Interviewer: An isoleucine on a helix of the target meets all three binding loops of this nanobody. The target is an archaeal RelE/ParE family toxin from a type II toxin-antitoxin system.

Its sequence is: MAYRVFRSDHYNKKLEKIDASEQDRIKKFEQMLKEQPFSGKPLGYKFFREKKFNGKRMLFLVYEEYKCIFIVTITHKKAQQHEIDLIKANLDIYKEELKKLIGEI

The nanobody binder starts as: EVQLVESGGGVVQPGGSLRLSCAASGFTSKIDSMYWYRQAAGIERELIASISYRGSIFYVDSVKGRFTISRDNSENTMYLQMNSLRAEDTGLYYCAAAQIRRLSLEQYWGQGTLVTVSS

Predicted starting complex, target first:
């Protein structure tokens, strides 16, 4: 069962600034997430996960009940804790916005 | 003309209390989340507490049990009750607000209010 992958505008802008070979590796991981949504390492919750890419971290949310993944950002390791805290602070709003996008509300 | 204005900062002894306020104006639609950040000298600004328009609350561990965030959605005003203050709580306290559109977060910032905890 393939998951749908959504990406924030913030993530897309950051991805564009990464060199082409690294972008290809990151995009291959995005495709793999459709079939293996619980890839990477959990960040305190099963649904909130990280994947490492050469000094950078992709942070993403898995919505199992909707078969959706939301890639929130890709960030440097030193900024990771701030991004983690900010995502935790907005979990309810991200879920609400995703539900609107997929027509559940 | 979005504006966030903090107030309530000051000088207090260790163990004391302060109540910070943040008034938001100029927003044309709801504010999804409001935040308190603090910045000690020489350190990057850190998120310490948040509250969503739905009432979900987040605290970092260093303030849990001592600080209480609350929000009045009808007035777009947020509060931080700070109890049992310590010297390490000294810093510039910023209000921030966010709107999330198309899964993208946009943050707006106040100018900060200074809290000094000193004997």
């Amino acid at each position: 069962m393939a998951y749908r992958v959504f990406r924030s505008d913030h993530y897309n802008k950051k991805l564009e600034k990464i060199d082409a070979s690294e972008q290809d590796r990151i995009k291959k991981f995005e495709q793999m997430l459709k079939e293996q949504p619980f890839s990477g390492k959990p960040l305190g919750y099963k649904f909130f996960r990280e994947k490492k890419f050469n000094g950078k971290r992709m942070l993403f949310l898995v919505y199992e009940e909707y078969k959706c993944i939301f890639i929130v950002t890709i960030t440097h390791k030193k900024a990771q804790q701030h991004e983690i805290d900010l995502i935790k602070a907005n979990l309810d709003i991200y879920k609400e916005e995703l539900k609107k996008l997929i027509g559940e509300i | 003309e979005v504006q966030l204005v903090e107030s309530g900062g000051g000088v207090v002894q260790p163990g004391g209390s302060l109540r910070l306020s943040c008034a938001a104006s100029g927003f044309t639609s709801k504010i999804d989340s409001m935040y308190w950040y603090r910045q000690a000298a020489g350190i990057e600004r850190e998120l310490i507490a948040s509250i969503s328009y739905r009432g979900s609350i987040f605290y970092v561990d260093s303030v849990k049990g001592r600080f209480t965030i609350s929000r009045d959605n009808s007035e777009n005003t947020m509060y931080l009750q700070m109890n049992s203050l310590r010297a390490e709580d000294t810093g510039l306290y910023y209000c921030a607000a966010a709107q999330i559109r198309r899964l993208s977060l946009e943050q707006y910032w106040g100018q900060g209010t200074l809290v000094t905890v000193s004997s």

Numbering runs sequentially along each chain. What surrounds that isoleucine?

Designer: On the target, Ile93 lies among acidic Asp92, Glu96 and Glu97. Every structure and binding effect we discuss is computed, not measured.

Interviewer: What about the binder mutation Y53H, in CDR2? The tyrosine rests on target Ile93 and hydrogen-bonds to Glu96.

Designer: It is predicted to be neutral, so the parent sequence, the best so far, stays. Histidine only grazes Ile93 and loses the bond, which seems dispensable.

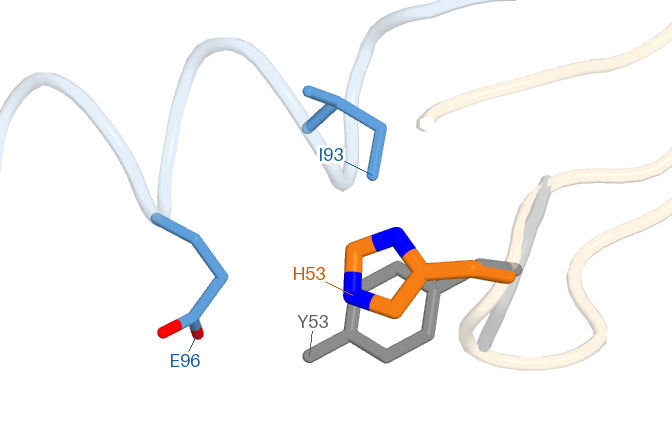
Y53H beside target Ile93 and Glu96, with the old side chain gray, the new one orange and target residues blue. In every panel, a dashed line is a polar contact in that particular model; the text goes by what most predictions agree on, which may be fewer bonds.

Interviewer: And F58L? This CDR2 phenylalanine lies against target Asp85, Lys88 and Ala89.

Designer: That is predicted to be harmless, but is not kept. Leucine retains only the Lys88 contact, so a smaller hydrophobic group apparently suffices.

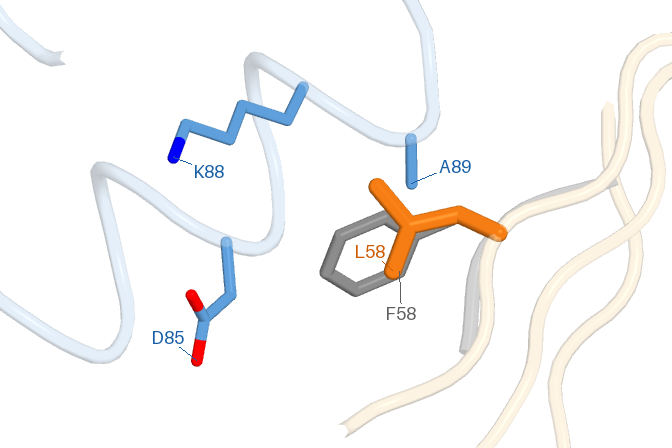
F58L with target Asp85, Lys88 and Ala89.

Interviewer: In CDR2, Ser52 hydrogen-bonds to target Asp92 and touches Ile93. What does S52R do?

Designer: It is predicted to be strongly deleterious. No reliable bound arrangement emerges, so I can only suggest that arginine is too long for the space.

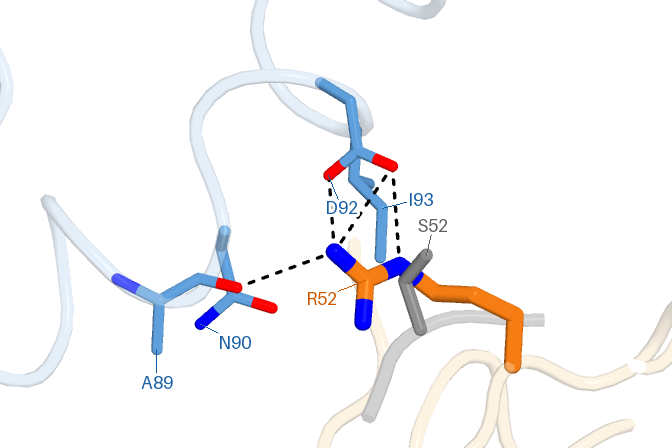
S52R with target Ala89, Asn90, Asp92 and Ile93.

Interviewer: L103A changes a CDR3 leucine that contacts target Phe6, Phe70, Glu97, Leu98 and Leu101. How does it fare?

Designer: This variant is a poorer predicted binder. Alanine touches target Ser8, Phe70 and Tyr94 but loses Phe6 and the leucines, probably leaving a hydrophobic patch underfilled.

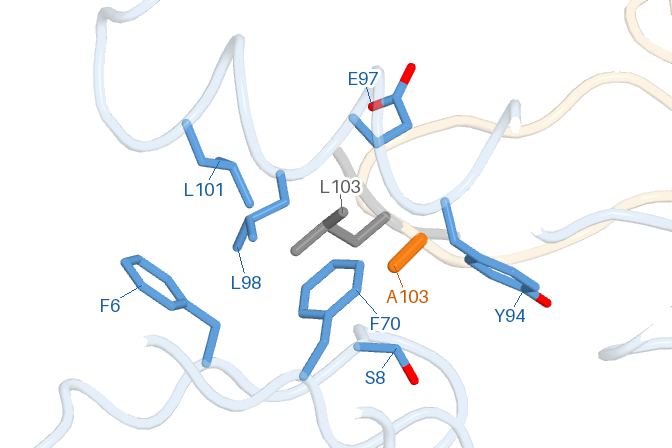
L103A with target residues including Phe6, Phe70, Leu98 and Leu101.

Interviewer: What about D32G in CDR1? The aspartate leans on target Ile93, near the like-charged Glu97.

Designer: It is predicted to be harmful. Glycine hardly reaches Ile93, and binder Ser56 loses its hydrogen bond to target Asp92. Lost packing and a looser loop may outweigh any relief from repulsion.

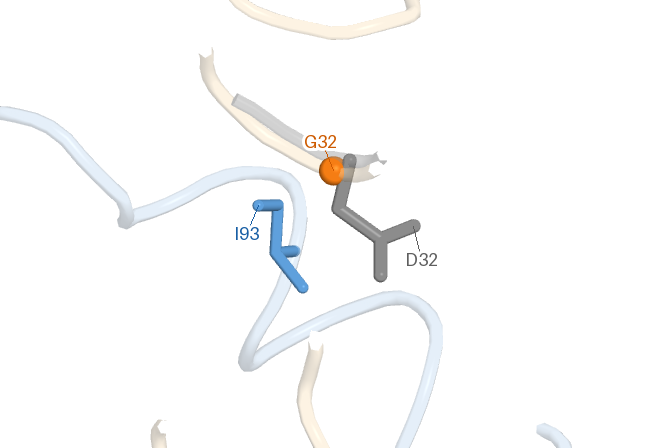
D32G beside target Ile93.

Interviewer: CDR3's Leu105 sits against target Leu86. What happens with L105P?

Designer: It is predicted to be beneficial and enters the parent sequence. Proline merely brushes target Tyr94, and binder Ser33 and Ile100 lose contact with target Asn90. The contacts don't explain the gain, though proline might steady the loop.

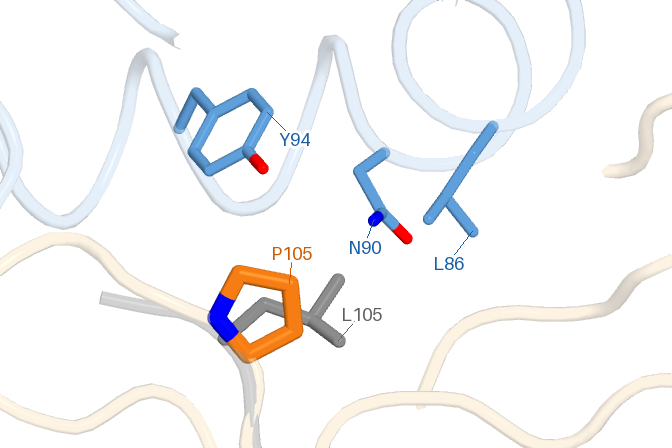
L105P with target Leu86, Asn90 and Tyr94.

Interviewer: On that new parent, what does D32M do to the aspartate's contact with target Ile93?

Designer: The variant is a far poorer predicted binder, with no dependable placement to inspect. Methionine may be too long here.

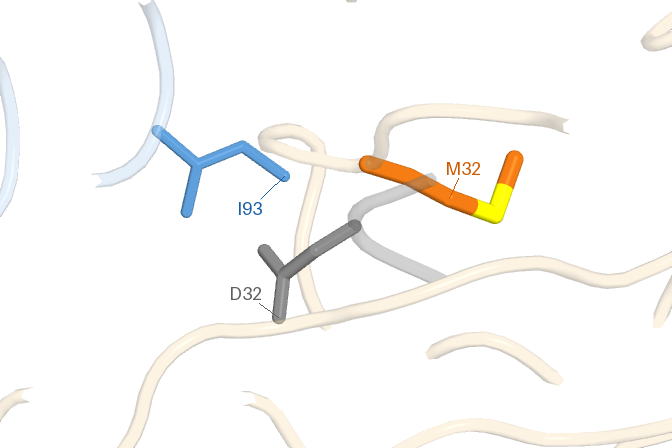
D32M beside target Ile93.

Interviewer: And F58R, replacing the ring over target Asp85, Lys88 and Ala89?

Designer: It is predicted to be very harmful. Arginine keeps Lys88 and hydrogen-bonds to target Tyr45, but leaves Asp85 and Ala89. Since leucine tolerates those losses, positive charge beside Lys88 is the likelier problem.

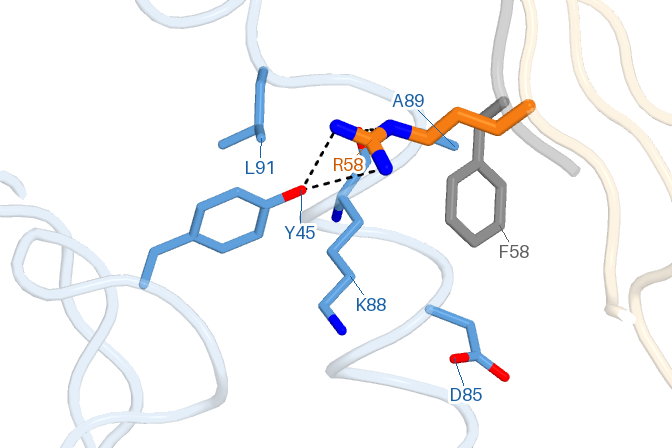
F58R with target Tyr45, Asp85, Lys88, Ala89 and Leu91.

Interviewer: Suppose F58L replaces that same ring together with R102D, where CDR3's arginine lightly touches target Ser8 and Asp9?

Designer: The pair is predicted to be strongly deleterious. Leucine keeps only target Lys88, and the new aspartate's backbone hydrogen-bonds to target Glu97. Added negative charge may suit these acidic surroundings badly, but R102D is not isolated, and the neutral F58L comes from a different parent.

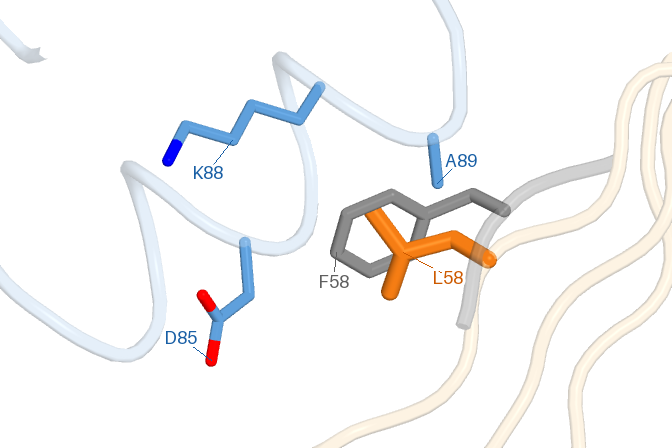
F58L with target Asp85, Lys88 and Ala89.

Interviewer: What if D32F puts a ring where the binder's aspartate meets target Ile93?

Designer: That gives a much poorer predicted binder, with no trustworthy complex. Taken with glycine and methionine, it suggests this position prefers a short polar side chain despite its hydrophobic neighbor.

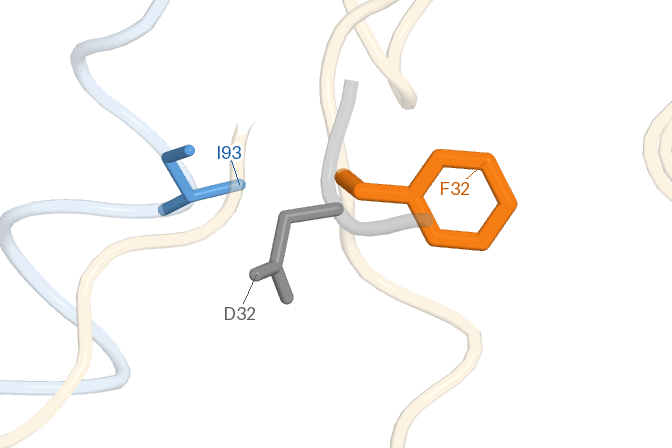
D32F beside target Ile93.

Interviewer: How about S52T with F58Y? The serine contacts target Asp92 and Ile93, and the phenylalanine covers Asp85, Lys88 and Ala89.

Designer: Together they are predicted to be helpful, and both carry forward. Threonine keeps serine's contacts and adds packing against Asp92, while tyrosine keeps the ring's contacts and hydrogen-bonds to Asp85. Each plausibly extends an existing fit, but neither can take the credit alone.

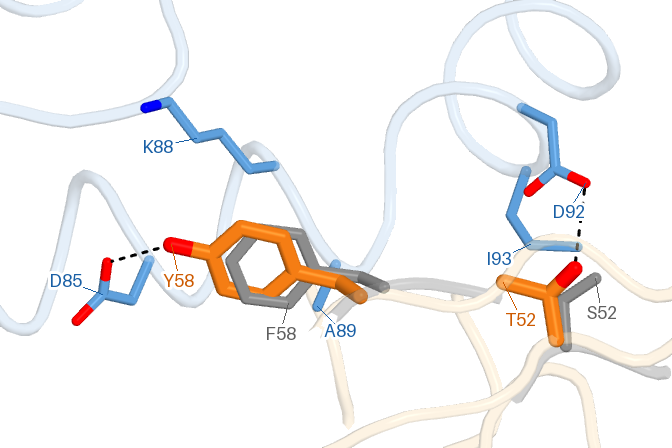
S52T and F58Y with target Asp85, Lys88, Ala89, Asp92 and Ile93.

Interviewer: CDR2's Ser56 also touches target Asp92 and hydrogen-bonds to it. What about S56R?

Designer: It is predicted to be highly deleterious. Arginine forms a salt bridge with Asp92, but binder Thr52 loses its hydrogen bond there. The long side chain may disrupt a compact polar network.

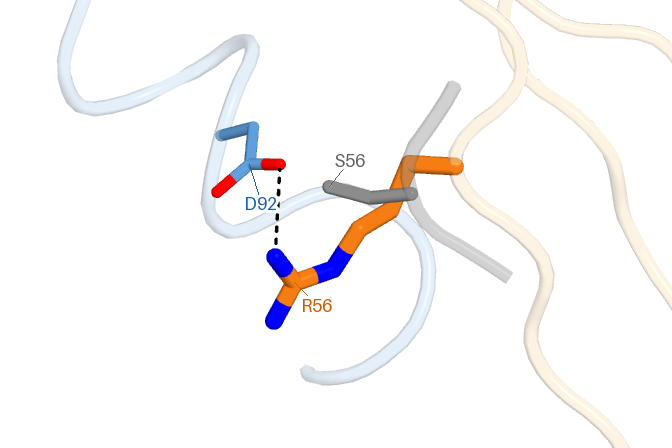
S56R beside target Asp92.

Interviewer: And E106Y, at a CDR3 glutamate with no lasting target contact?

Designer: This variant is a better predicted binder and becomes the parent sequence. Tyrosine hydrogen-bonds to target Asp9 and lies against His10. It probably extends the interface, and removing a negative charge near Asp9 may also help.

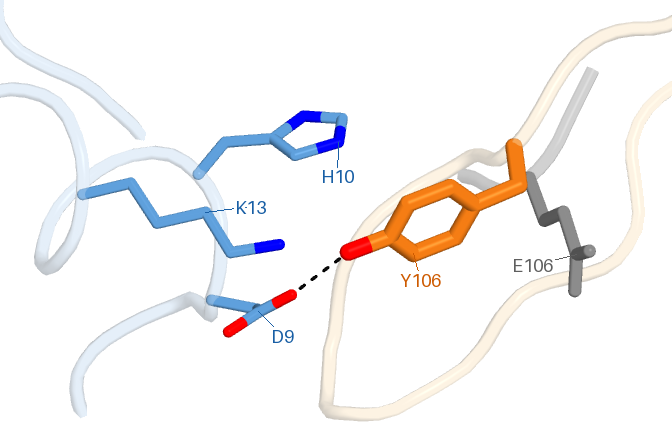
E106Y with target Asp9, His10 and Lys13.

Interviewer: Nearby, binder Ser104 hydrogen-bonds to the backbone of target Asp9 and His10 and nestles against His10. What does S104Q do?

Designer: It is predicted to be harmful. Glutamine touches target Ser8 and Asp9 and keeps the Asp9 bond, but loses His10. Binder Arg102 also loses its backbone bond to Asp9. Serine's small size probably lets the chains approach closely.

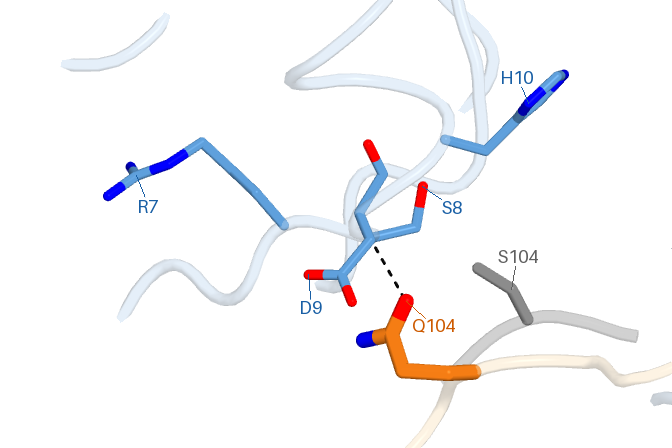
S104Q with target Arg7, Ser8, Asp9 and His10.

Interviewer: What about R102N? Besides that backbone bond, the arginine touches target Asp9 and forms a salt bridge with it, close to positively charged target Lys13.

Designer: The mutation is predicted to be neutral, and the parent sequence stands. Asparagine preserves the backbone bond and packing. Losing the salt bridge may be offset by less repulsion from Lys13.

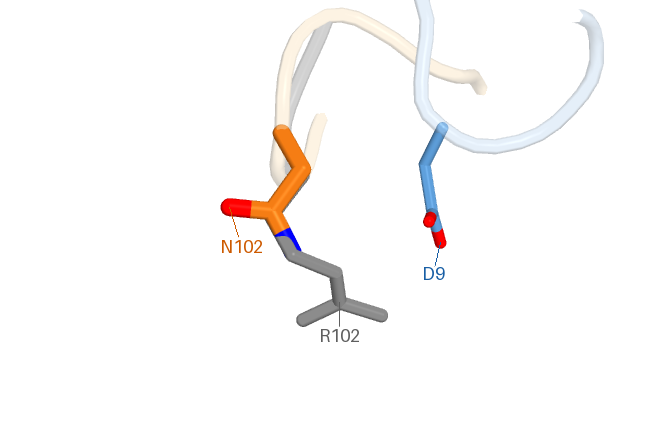
R102N beside target Asp9.

Interviewer: And S56N, at the serine bonded to target Asp92?

Designer: It is predicted to be harmless, though it is not adopted. Asparagine hydrogen-bonds to the backbone of target Lys88 and Ala89, and holds Asp92 through its own backbone. A modest polar side chain seems to fit.

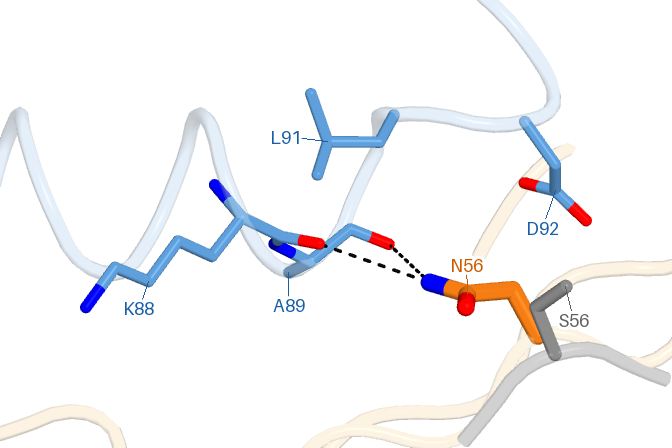
S56N with target Lys88, Ala89, Leu91 and Asp92.

Interviewer: CDR2's Ser50 only skims target Ala89. How does S50L fare?

Designer: It is predicted to be severely harmful. No convincing bound structure results, so the cause is uncertain, but there may be no room for leucine.

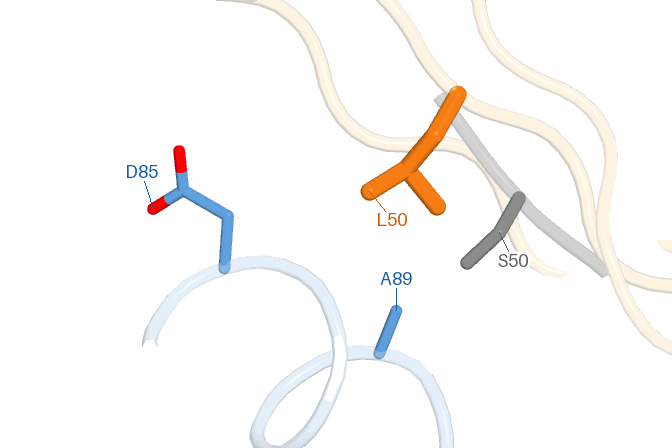
S50L with target Asp85 and Ala89.

Interviewer: Which variant comes out best overall?

Designer: The one carrying S52T, F58Y, L105P and E106Y, a far better predicted binder than the start.

Its sequence is: EVQLVESGGGVVQPGGSLRLSCAASGFTSKIDSMYWYRQAAGIERELIASITYRGSIYYVDSVKGRFTISRDNSENTMYLQMNSLRAEDTGLYYCAAAQIRRLSPYQYWGQGTLVTVSS

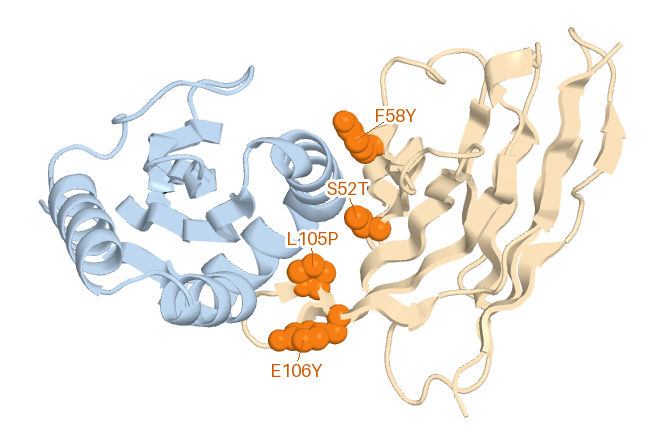
The final complex, with the target pale blue, the binder pale orange and side chains that differ from the start as orange spheres.

Interviewer: So what does this target want from a binder?

Designer: Around target Asp92 and Ile93, the predictions favor compact polar binder residues: aspartate at 32, threonine at 52, and serine or asparagine at 56. Binder position 58 suits an uncharged side chain that packs against target Lys88, with tyrosine, favored in combination with Thr52, also bonding to target Asp85.

In CDR3, they favor leucine at 103 for the hydrophobic patch around target Phe70, proline at 105, and serine at 104 and tyrosine at 106 to engage target Asp9 and His10. Binder positions 53 and 102 allow some variation.

They disfavor bulky replacements at binder positions 32, 50, 52, 56 and 104, glycine at 32, alanine at 103, arginine at 58 and, less certainly, an acid at 102.